The starting design is an 81-residue minibinder that rests its second and third helices against the target, a DUF2620 family protein from Faecalibaculum rodentium.

Target sequence: MSFVAYQENENAALIEQYGNGQVEVKVMGDLQAAMALKNGEADYYFGSCQTGAGGALSMAIALNGMSKCIPVAMVGKVLDDAEIAQAIAEGKTAFGFVPESAASVIPVIMNELLK

Starting binder: SREDELREFLEEVFEEYEDYWRERFRELGLSEESVEEALEIARLALEFFIEHGPDLSEDIAEQMIREAWDSIAEAIIELEQ

This is the structural model for those sequences.
């Protein structure tokens, strides 16, 4: 099982911390990460930016489709645990969030993905 | 409607960033085709933002559009190198 965290070593560290030794995380640019998700080289995509969606998800949307993407923590709108779990159950594989929410949303996402 | 009002505001913002990136692409020697590709992707992102953030303030919505344009334009520049 392979994961991708673009442009942020801190996101990668959180994903590894909550990965239970079961995940491989790579830090790369948003274009390369979105391509890796599209090509099946990565299973999931974690991106952060100042709004939680604009920079974090634009290339993921372009290459993988809107139906695969969800902003889990935007400025002024943060999904609760049940909403994150529902998004994962619906097949979302690309997650966008503001950097200050990474420590709260990444553990929730990882717990759901490793069930 | 509320959605129509948000869309009208965001279209005006898009025109400003489109003008900016057309000039930047010209300065970099990139084609009008690259600009149109960036525009198409940016409009897809706009529809996504309207779906997922209908109560966004104008300031945050503009910032999201700017971030999207920056990411898309940089990706296209990278591909053209």
């Amino acid at each position: 099982m392979s994961f991708v965290a673009y442009q942020e070593n801190e996101n990668a560290a959180l994903i590894e911390q909550y990965g239970n030794g079961q995940v491989e995380v790579k830090v790369m640019g948003d274009l390369q990460a979105a391509m890796a998700l599209k090509n099946g080289e990565a299973d999931y995509y974690f991106g952060s930016c100042q709004t939680g969606a604009g920079g974090a998800l634009s290339m993921a949307i372009a290459l993988n489709g809107m139906s695969k993407c969800i902003p889990v923590a935007m400025v002024g709108k943060v999904l609760d645990d049940a909403e994150i779990a529902q998004a994962i159950a619906e097949g979302k594989t690309a997650f966008g969030f503001v950097p200050e929410s990474a420590a709260s949303v990444i553990p929730v996402i990882m717990n759901e993905l490793l069930k | 409607s509320r959605e129509d009002e948000l869309r009208e505001f965001l279209e005006e913002v898009f025109e400003e960033y489109e003008d900016y990136w057309r000039e930047r692409f010209r300065e970099l020697g990139l084609s009008e085709e690259s600009v149109e590709e960036a525009l198409e992707i940016a409009r897809l992102a706009l529809e996504f933002f309207i779906e997922h953030g209908p109560d966004l303030s104008e300031d945050i919505a503009e910032q999201m559009i700017r971030e999207a344009w920056d990411s898309i334009a940089e990706a296209i520049i990278e591909l053209e190198q």

On the binder's helix 2, Phe48 lies against target Leu57, Ile61, Met66, Cys69 and Pro71, while Phe49 covers target Ala53 and Gly54. On helix 3, Glu67 hydrogen-bonds to the target loop around Thr51, and Ser71 and Glu78 bond to target Asp30 and Gln32. All structures and binding effects here, however plausible, are computed predictions rather than measurements.

Say we put Glu67Asp into the binder. Gain, loss, or no real change in predicted binding?

Prediction: Loss. Glu67 hydrogen-bonds to target Thr51 and to the backbone of Gln50, Thr51 and Gly55. Aspartate keeps the charge but only touches target Gly54, apparently one carbon too short to make those bonds.

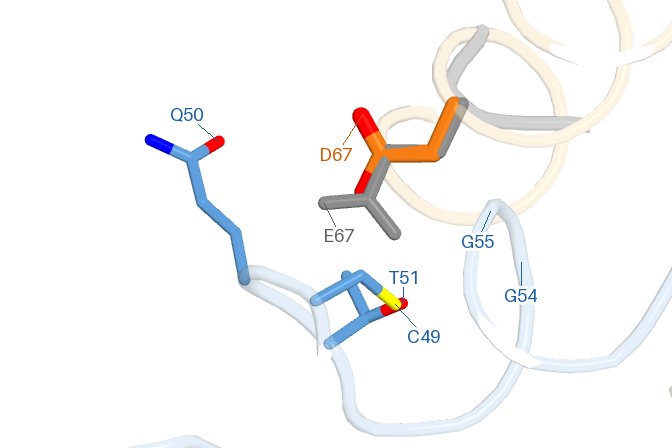
Glu67Asp beside target Gln50, Thr51 and Gly55, with the old side chain gray, the new one orange and target residues blue. The close-ups each come from a single predicted structure, whose polar contacts are dashed; the text counts only contacts that most of the models share.

How does the Ile41Met mutant fare against the best design so far?

Prediction: It fares better and is carried forward. In helix 2, isoleucine touches only target Ala62, whereas the longer, flexible methionine also reaches Met59, as binder Ile72 now does. This added nonpolar packing seems to outweigh the loss of two backbone bonds from binder Glu67.

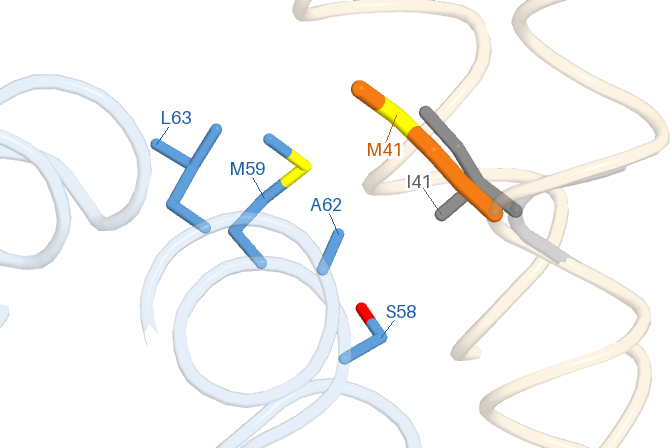
Ile41Met with target Met59 and Ala62.

Suppose Ala45Glu + Met64Leu + Leu79Val were introduced. What would be expected of binding?

Prediction: It would probably weaken greatly, and no reliable bound arrangement emerges. Beforehand, Ala45 grazes target Ser58, Met64 rests on Thr51 and Leu79 on Leu31. Glutamate may crowd the interface, but the three effects cannot be separated.

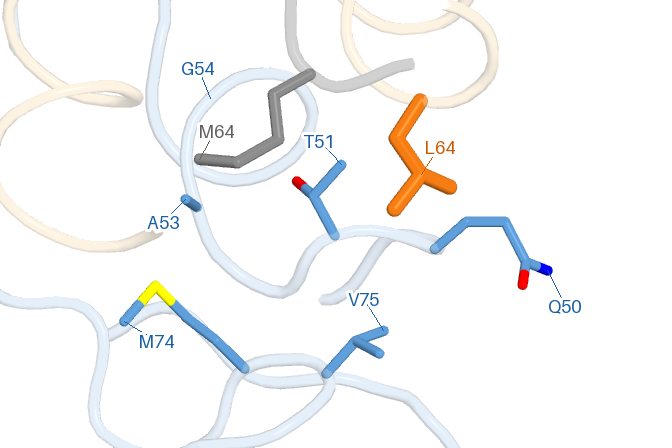
Met64Leu near target Thr51, Ala53 and Gly54.

Should Leu44Tyr + Ile60Ser + Ala75Leu bind worse than the best design so far?

Prediction: Yes, far worse, with no trustworthy placement on the target. Leu44 had skimmed target Ile61, Ala62 and Met66, Ile60 had met Val75, and Ala75 had met Leu31 and Met59. Added bulk or lost packing could be responsible.

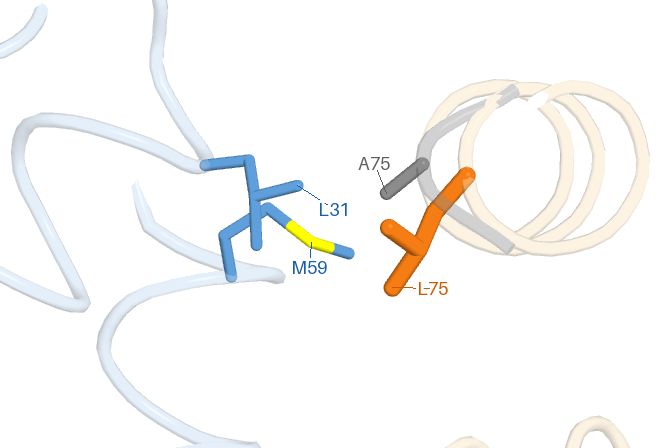
Ala75Leu with target Leu31 and Met59.

Does the Glu47Asn mutant lose predicted affinity?

Prediction: Yes, affinity is lost. Either side chain at this helix 2 position merely brushes target Met66, so contacts offer no explanation. Asparagine's poorer fit in helices may matter.

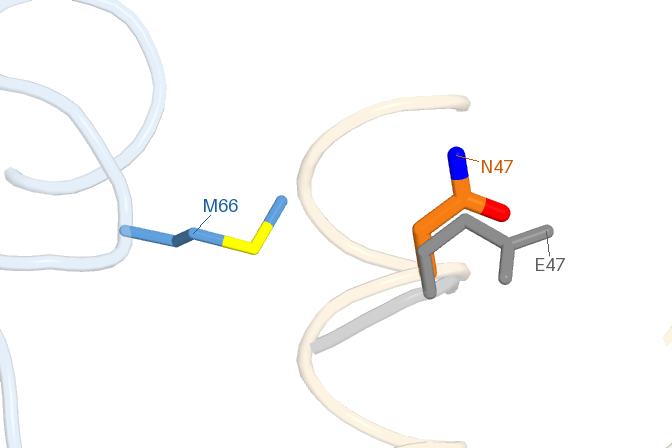
Glu47Asn near target Met66.

Say we make Ala75Ser. Gain, loss, or no real change?

Prediction: Gain, and the change is kept alongside Met41. Serine sits against target Leu31 and Met59 as alanine does, and binder Glu78, a turn along helix 3, now also meets Leu31. The hydroxyl forms no hydrogen bond to the target, so the benefit may come from a subtly closer fit.

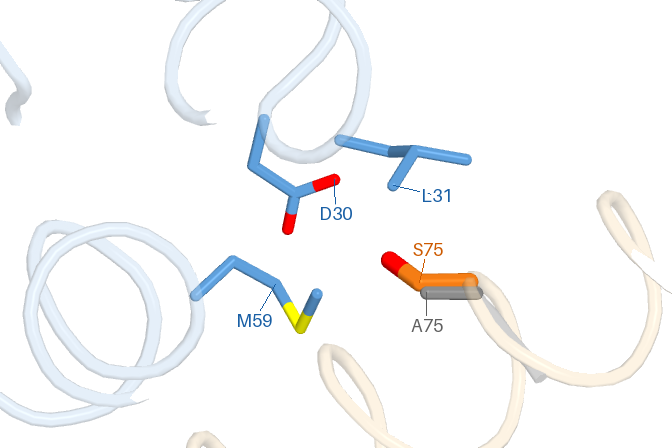
Ala75Ser with target Asp30, Leu31 and Met59.

How does Glu37Leu compare with the best design so far?

Prediction: It fares about equally and is not kept. Neither residue at this helix 2 position holds a contact with the target. Binder Glu78 and Leu79 slip off target Leu31 without evident cost.

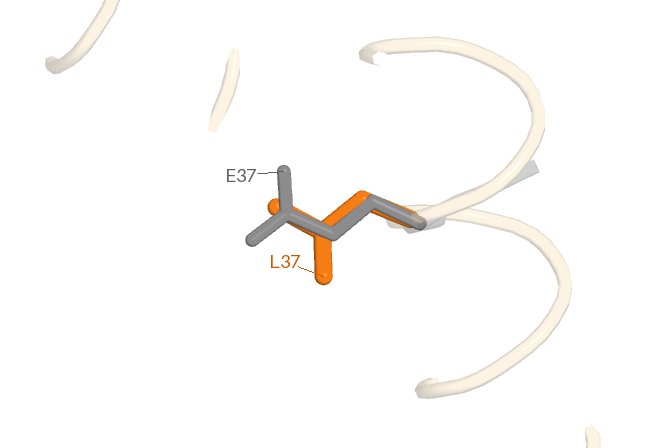
Glu37Leu, with no target residue close enough to show.

Suppose Ile60Val were introduced. What would happen?

Prediction: Probably little change in binding, so isoleucine stays. Both branched side chains reach from helix 3 to target Val75, suggesting that isoleucine's extra carbon is dispensable.

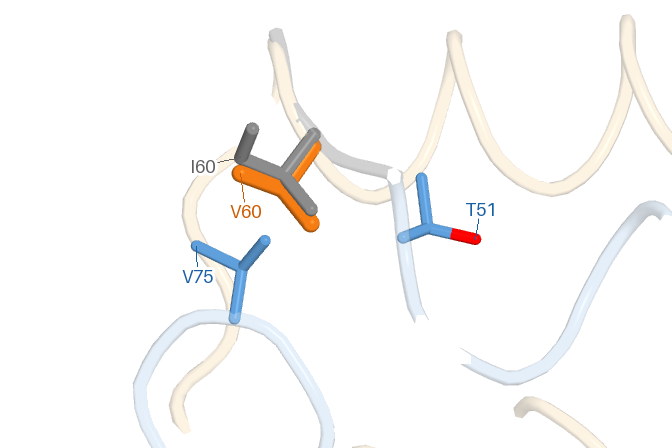
Ile60Val with target Thr51 and Val75.

Should the Ser75His mutant bind worse than the best design so far?

Prediction: Yes, far worse. Histidine keeps target Leu31 and Met59 and adds a hydrogen bond to Asp30, but binder Ile72 loses target Met59 and binder Glu78 loses its packing on Leu31. The ring probably props helix 3 away from a surface that suits small residues.

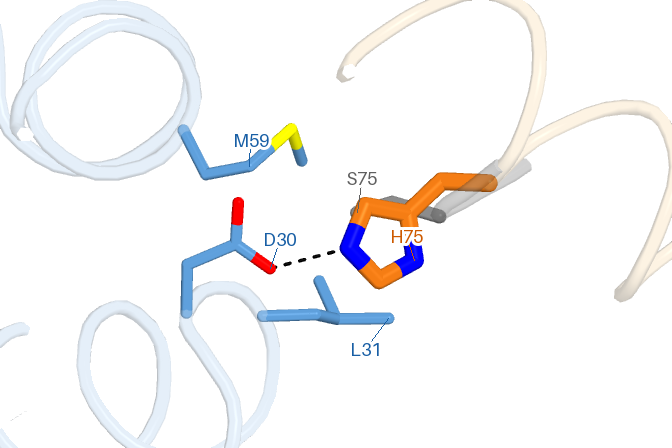
Ser75His with target Asp30, Leu31 and Met59.

Does Glu51Lys cost any predicted affinity?

Prediction: No, affinity is about the same, and glutamate stays. Neither side chain engages the target consistently from this spot on helix 2, which probably explains why reversing the charge matters little.

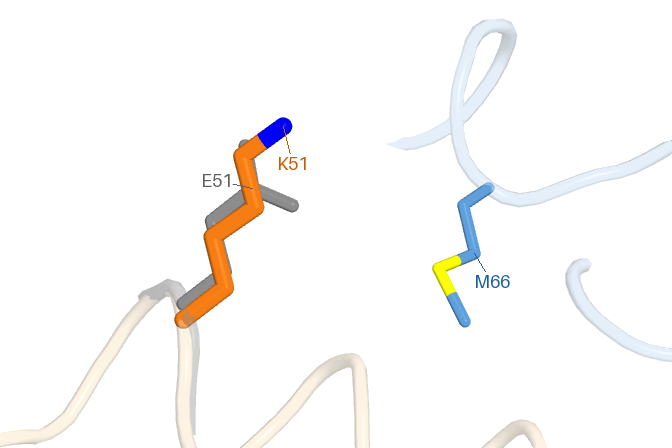
Glu51Lys near target Met66.

Say we introduce Ala45Tyr. Gain, loss, or no real change?

Prediction: A large loss. Alanine only grazes target Ser58, while tyrosine contacts Ala53, Gly54, Ser58 and Ile61 and hydrogen-bonds to the Ala53 backbone. However, binder Phe49 loses its hold on target Ala53 and Gly54. The new ring appears to displace its helix 2 neighbour, so extra contacts need not mean a better fit.

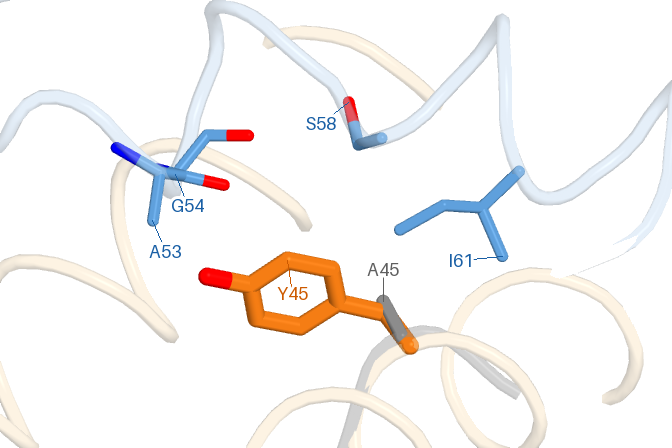
Ala45Tyr with target Ala53, Gly54, Ser58 and Ile61.

How does Asp55Gly + Ala68Gly + Glu74Arg fare against the best design so far?

Prediction: It fares better, and all three changes are carried forward. Binder positions 55, in the loop, and 74, in helix 3, have no lasting target contact before or after. Gly68, like alanine, lightly touches target Gly54, Gly55 and Ser58. Elsewhere, binder Ala45 gains packing on target Ser58, Phe48 on Ile70, and Glu51 on Met66. Removing a methyl may let the helices settle closer, though no single change can be credited.

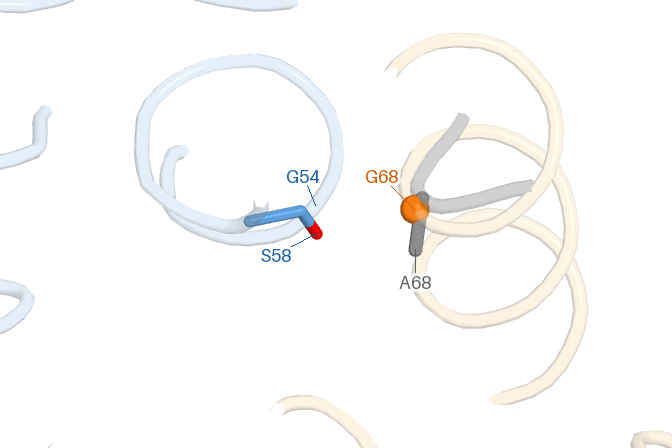
Ala68Gly with target Gly54 and Ser58.

Suppose Glu67Asn were introduced. What would happen to predicted binding?

Prediction: It would probably weaken sharply. Glutamate's hydrogen bonds to target Thr51 and Gly55 vanish, leaving only contact with Gly54, and binder Glu78 loses its bond to target Gln32. Asparagine is short like aspartate and also uncharged, suggesting that this loop needs a carboxylate with enough reach.

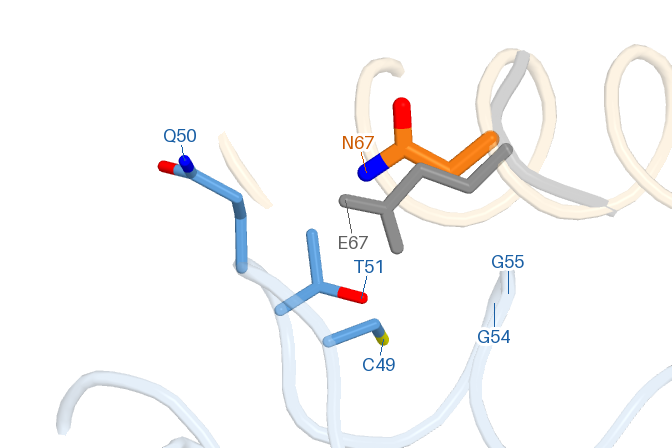
Glu67Asn with target Gln50, Thr51 and Gly55.

Should Phe49Gln + Leu56Val + Glu78Arg bind worse than the best design so far?

Prediction: Yes, worse. Gln49 gives up most of the ring's cover of target Ala53 and Gly54. Arg78 loses the hydrogen bond to target Gln32 and hardly reaches Leu31. Val56, in the loop, keeps leucine's contacts with target Met74 and Lys77. The first two changes look likelier causes, but neither is isolated.

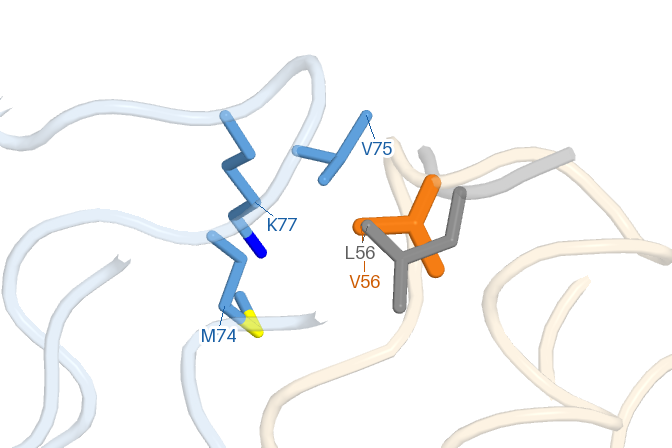
Leu56Val with target Met74, Val75 and Lys77.

Does the Ile60Arg mutant lose predicted affinity?

Prediction: No, affinity is roughly preserved, and isoleucine stays. Arginine drops the contact isoleucine now makes with target Thr51 but still lies against Val75, plausibly using the nonpolar stretch of its side chain.

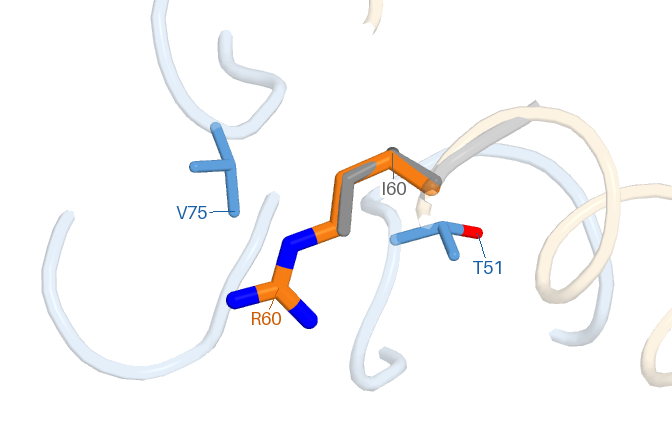
Ile60Arg with target Thr51 and Val75.

Say we combine Met41Trp + Phe49Gln + Met64Asn. Gain, loss, or no real change?

Prediction: No real change, and none is kept. Trp41 adds target Leu63 to Met59 and Ala62, while Gln49 loosens its contact with Ala53 and Gly54. Asn64 trades methionine's packing on target Ala53 for hydrogen bonds to Thr51 and the Gly54 backbone. Binder Arg74 also forms a salt bridge with target Asp30. Gains and losses may cancel.

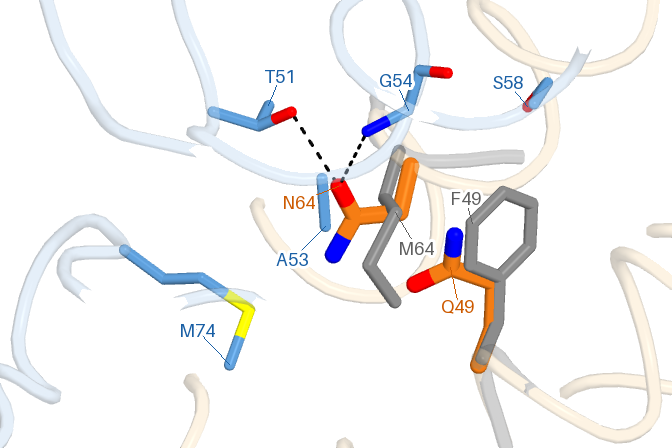
Met64Asn and Phe49Gln with target Thr51, Ala53 and Gly54.

How does Pro54Glu compare with the best design so far?

Prediction: It fares about equally, so proline stays. This binder loop position hydrogen-bonds to target Lys77 through its backbone, which either residue can do, and glutamate adds no salt bridge.

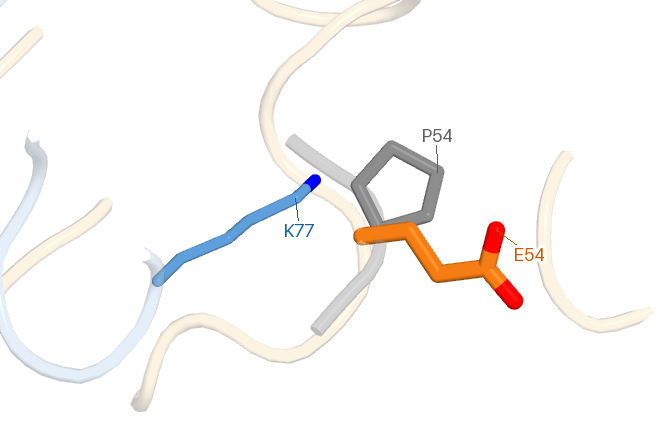
Pro54Glu with target Lys77.

Suppose Leu56Ile were introduced. What would happen?

Prediction: Probably little change in binding, so leucine stays. Both isomers lie against target Met74 and Lys77, suggesting that the exact branching of this loop residue is unimportant.

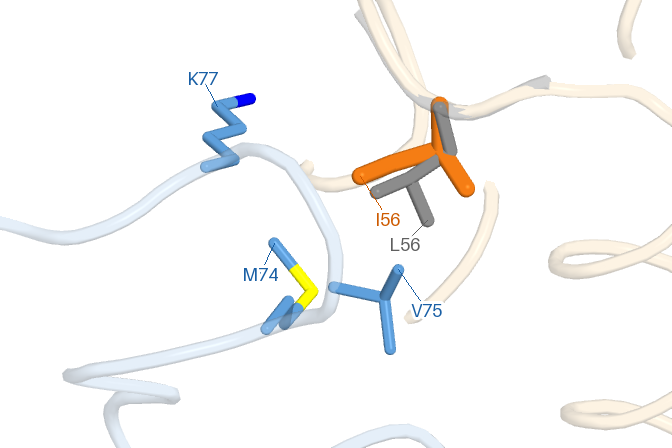
Leu56Ile with target Met74, Val75 and Lys77.

The best design overall carries Ile41Met + Asp55Gly + Ala68Gly + Glu74Arg + Ala75Ser. It is predicted to bind far better than the starting design, with a confidently modelled interface.

Final binder: SREDELREFLEEVFEEYEDYWRERFRELGLSEESVEEALEMARLALEFFIEHGPGLSEDIAEQMIREGWDSIARSIIELEQ

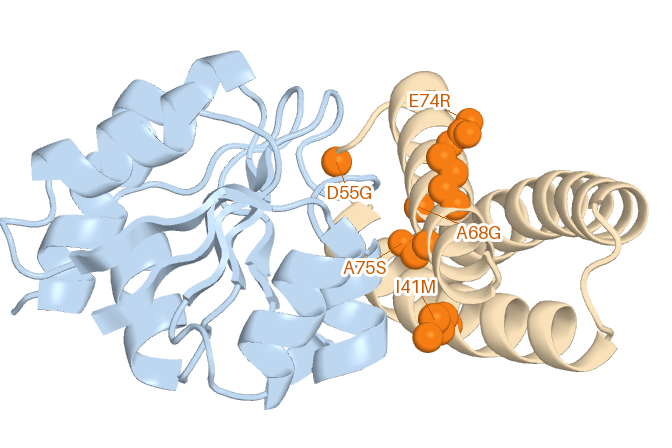
The final complex, with the target pale blue, the binder pale orange and side chains that differ from the start as orange spheres.

For this target, the predictions favor glutamate at binder position 67, long enough to hydrogen-bond into the loop at target Thr51 and Gly55. They favor methionine over isoleucine at 41, spanning target Met59 and Ala62, and small residues where the helices approach closely: alanine at 45, serine at 75 and, less certainly, glycine at 68. Binder Phe48 covers the main hydrophobic patch and Ser71 bonds to target Asp30, though neither is varied here. Phe49 and Glu78 look worth retaining, on evidence from combined changes only.

Binder positions 37, 51, 54, 56 and 60 tolerate the single changes tried. The predictions argue against shortening Glu67, putting asparagine at 47, or forcing rings into 45 or 75, where a new hydrogen bond comes at the expense of neighbouring packing.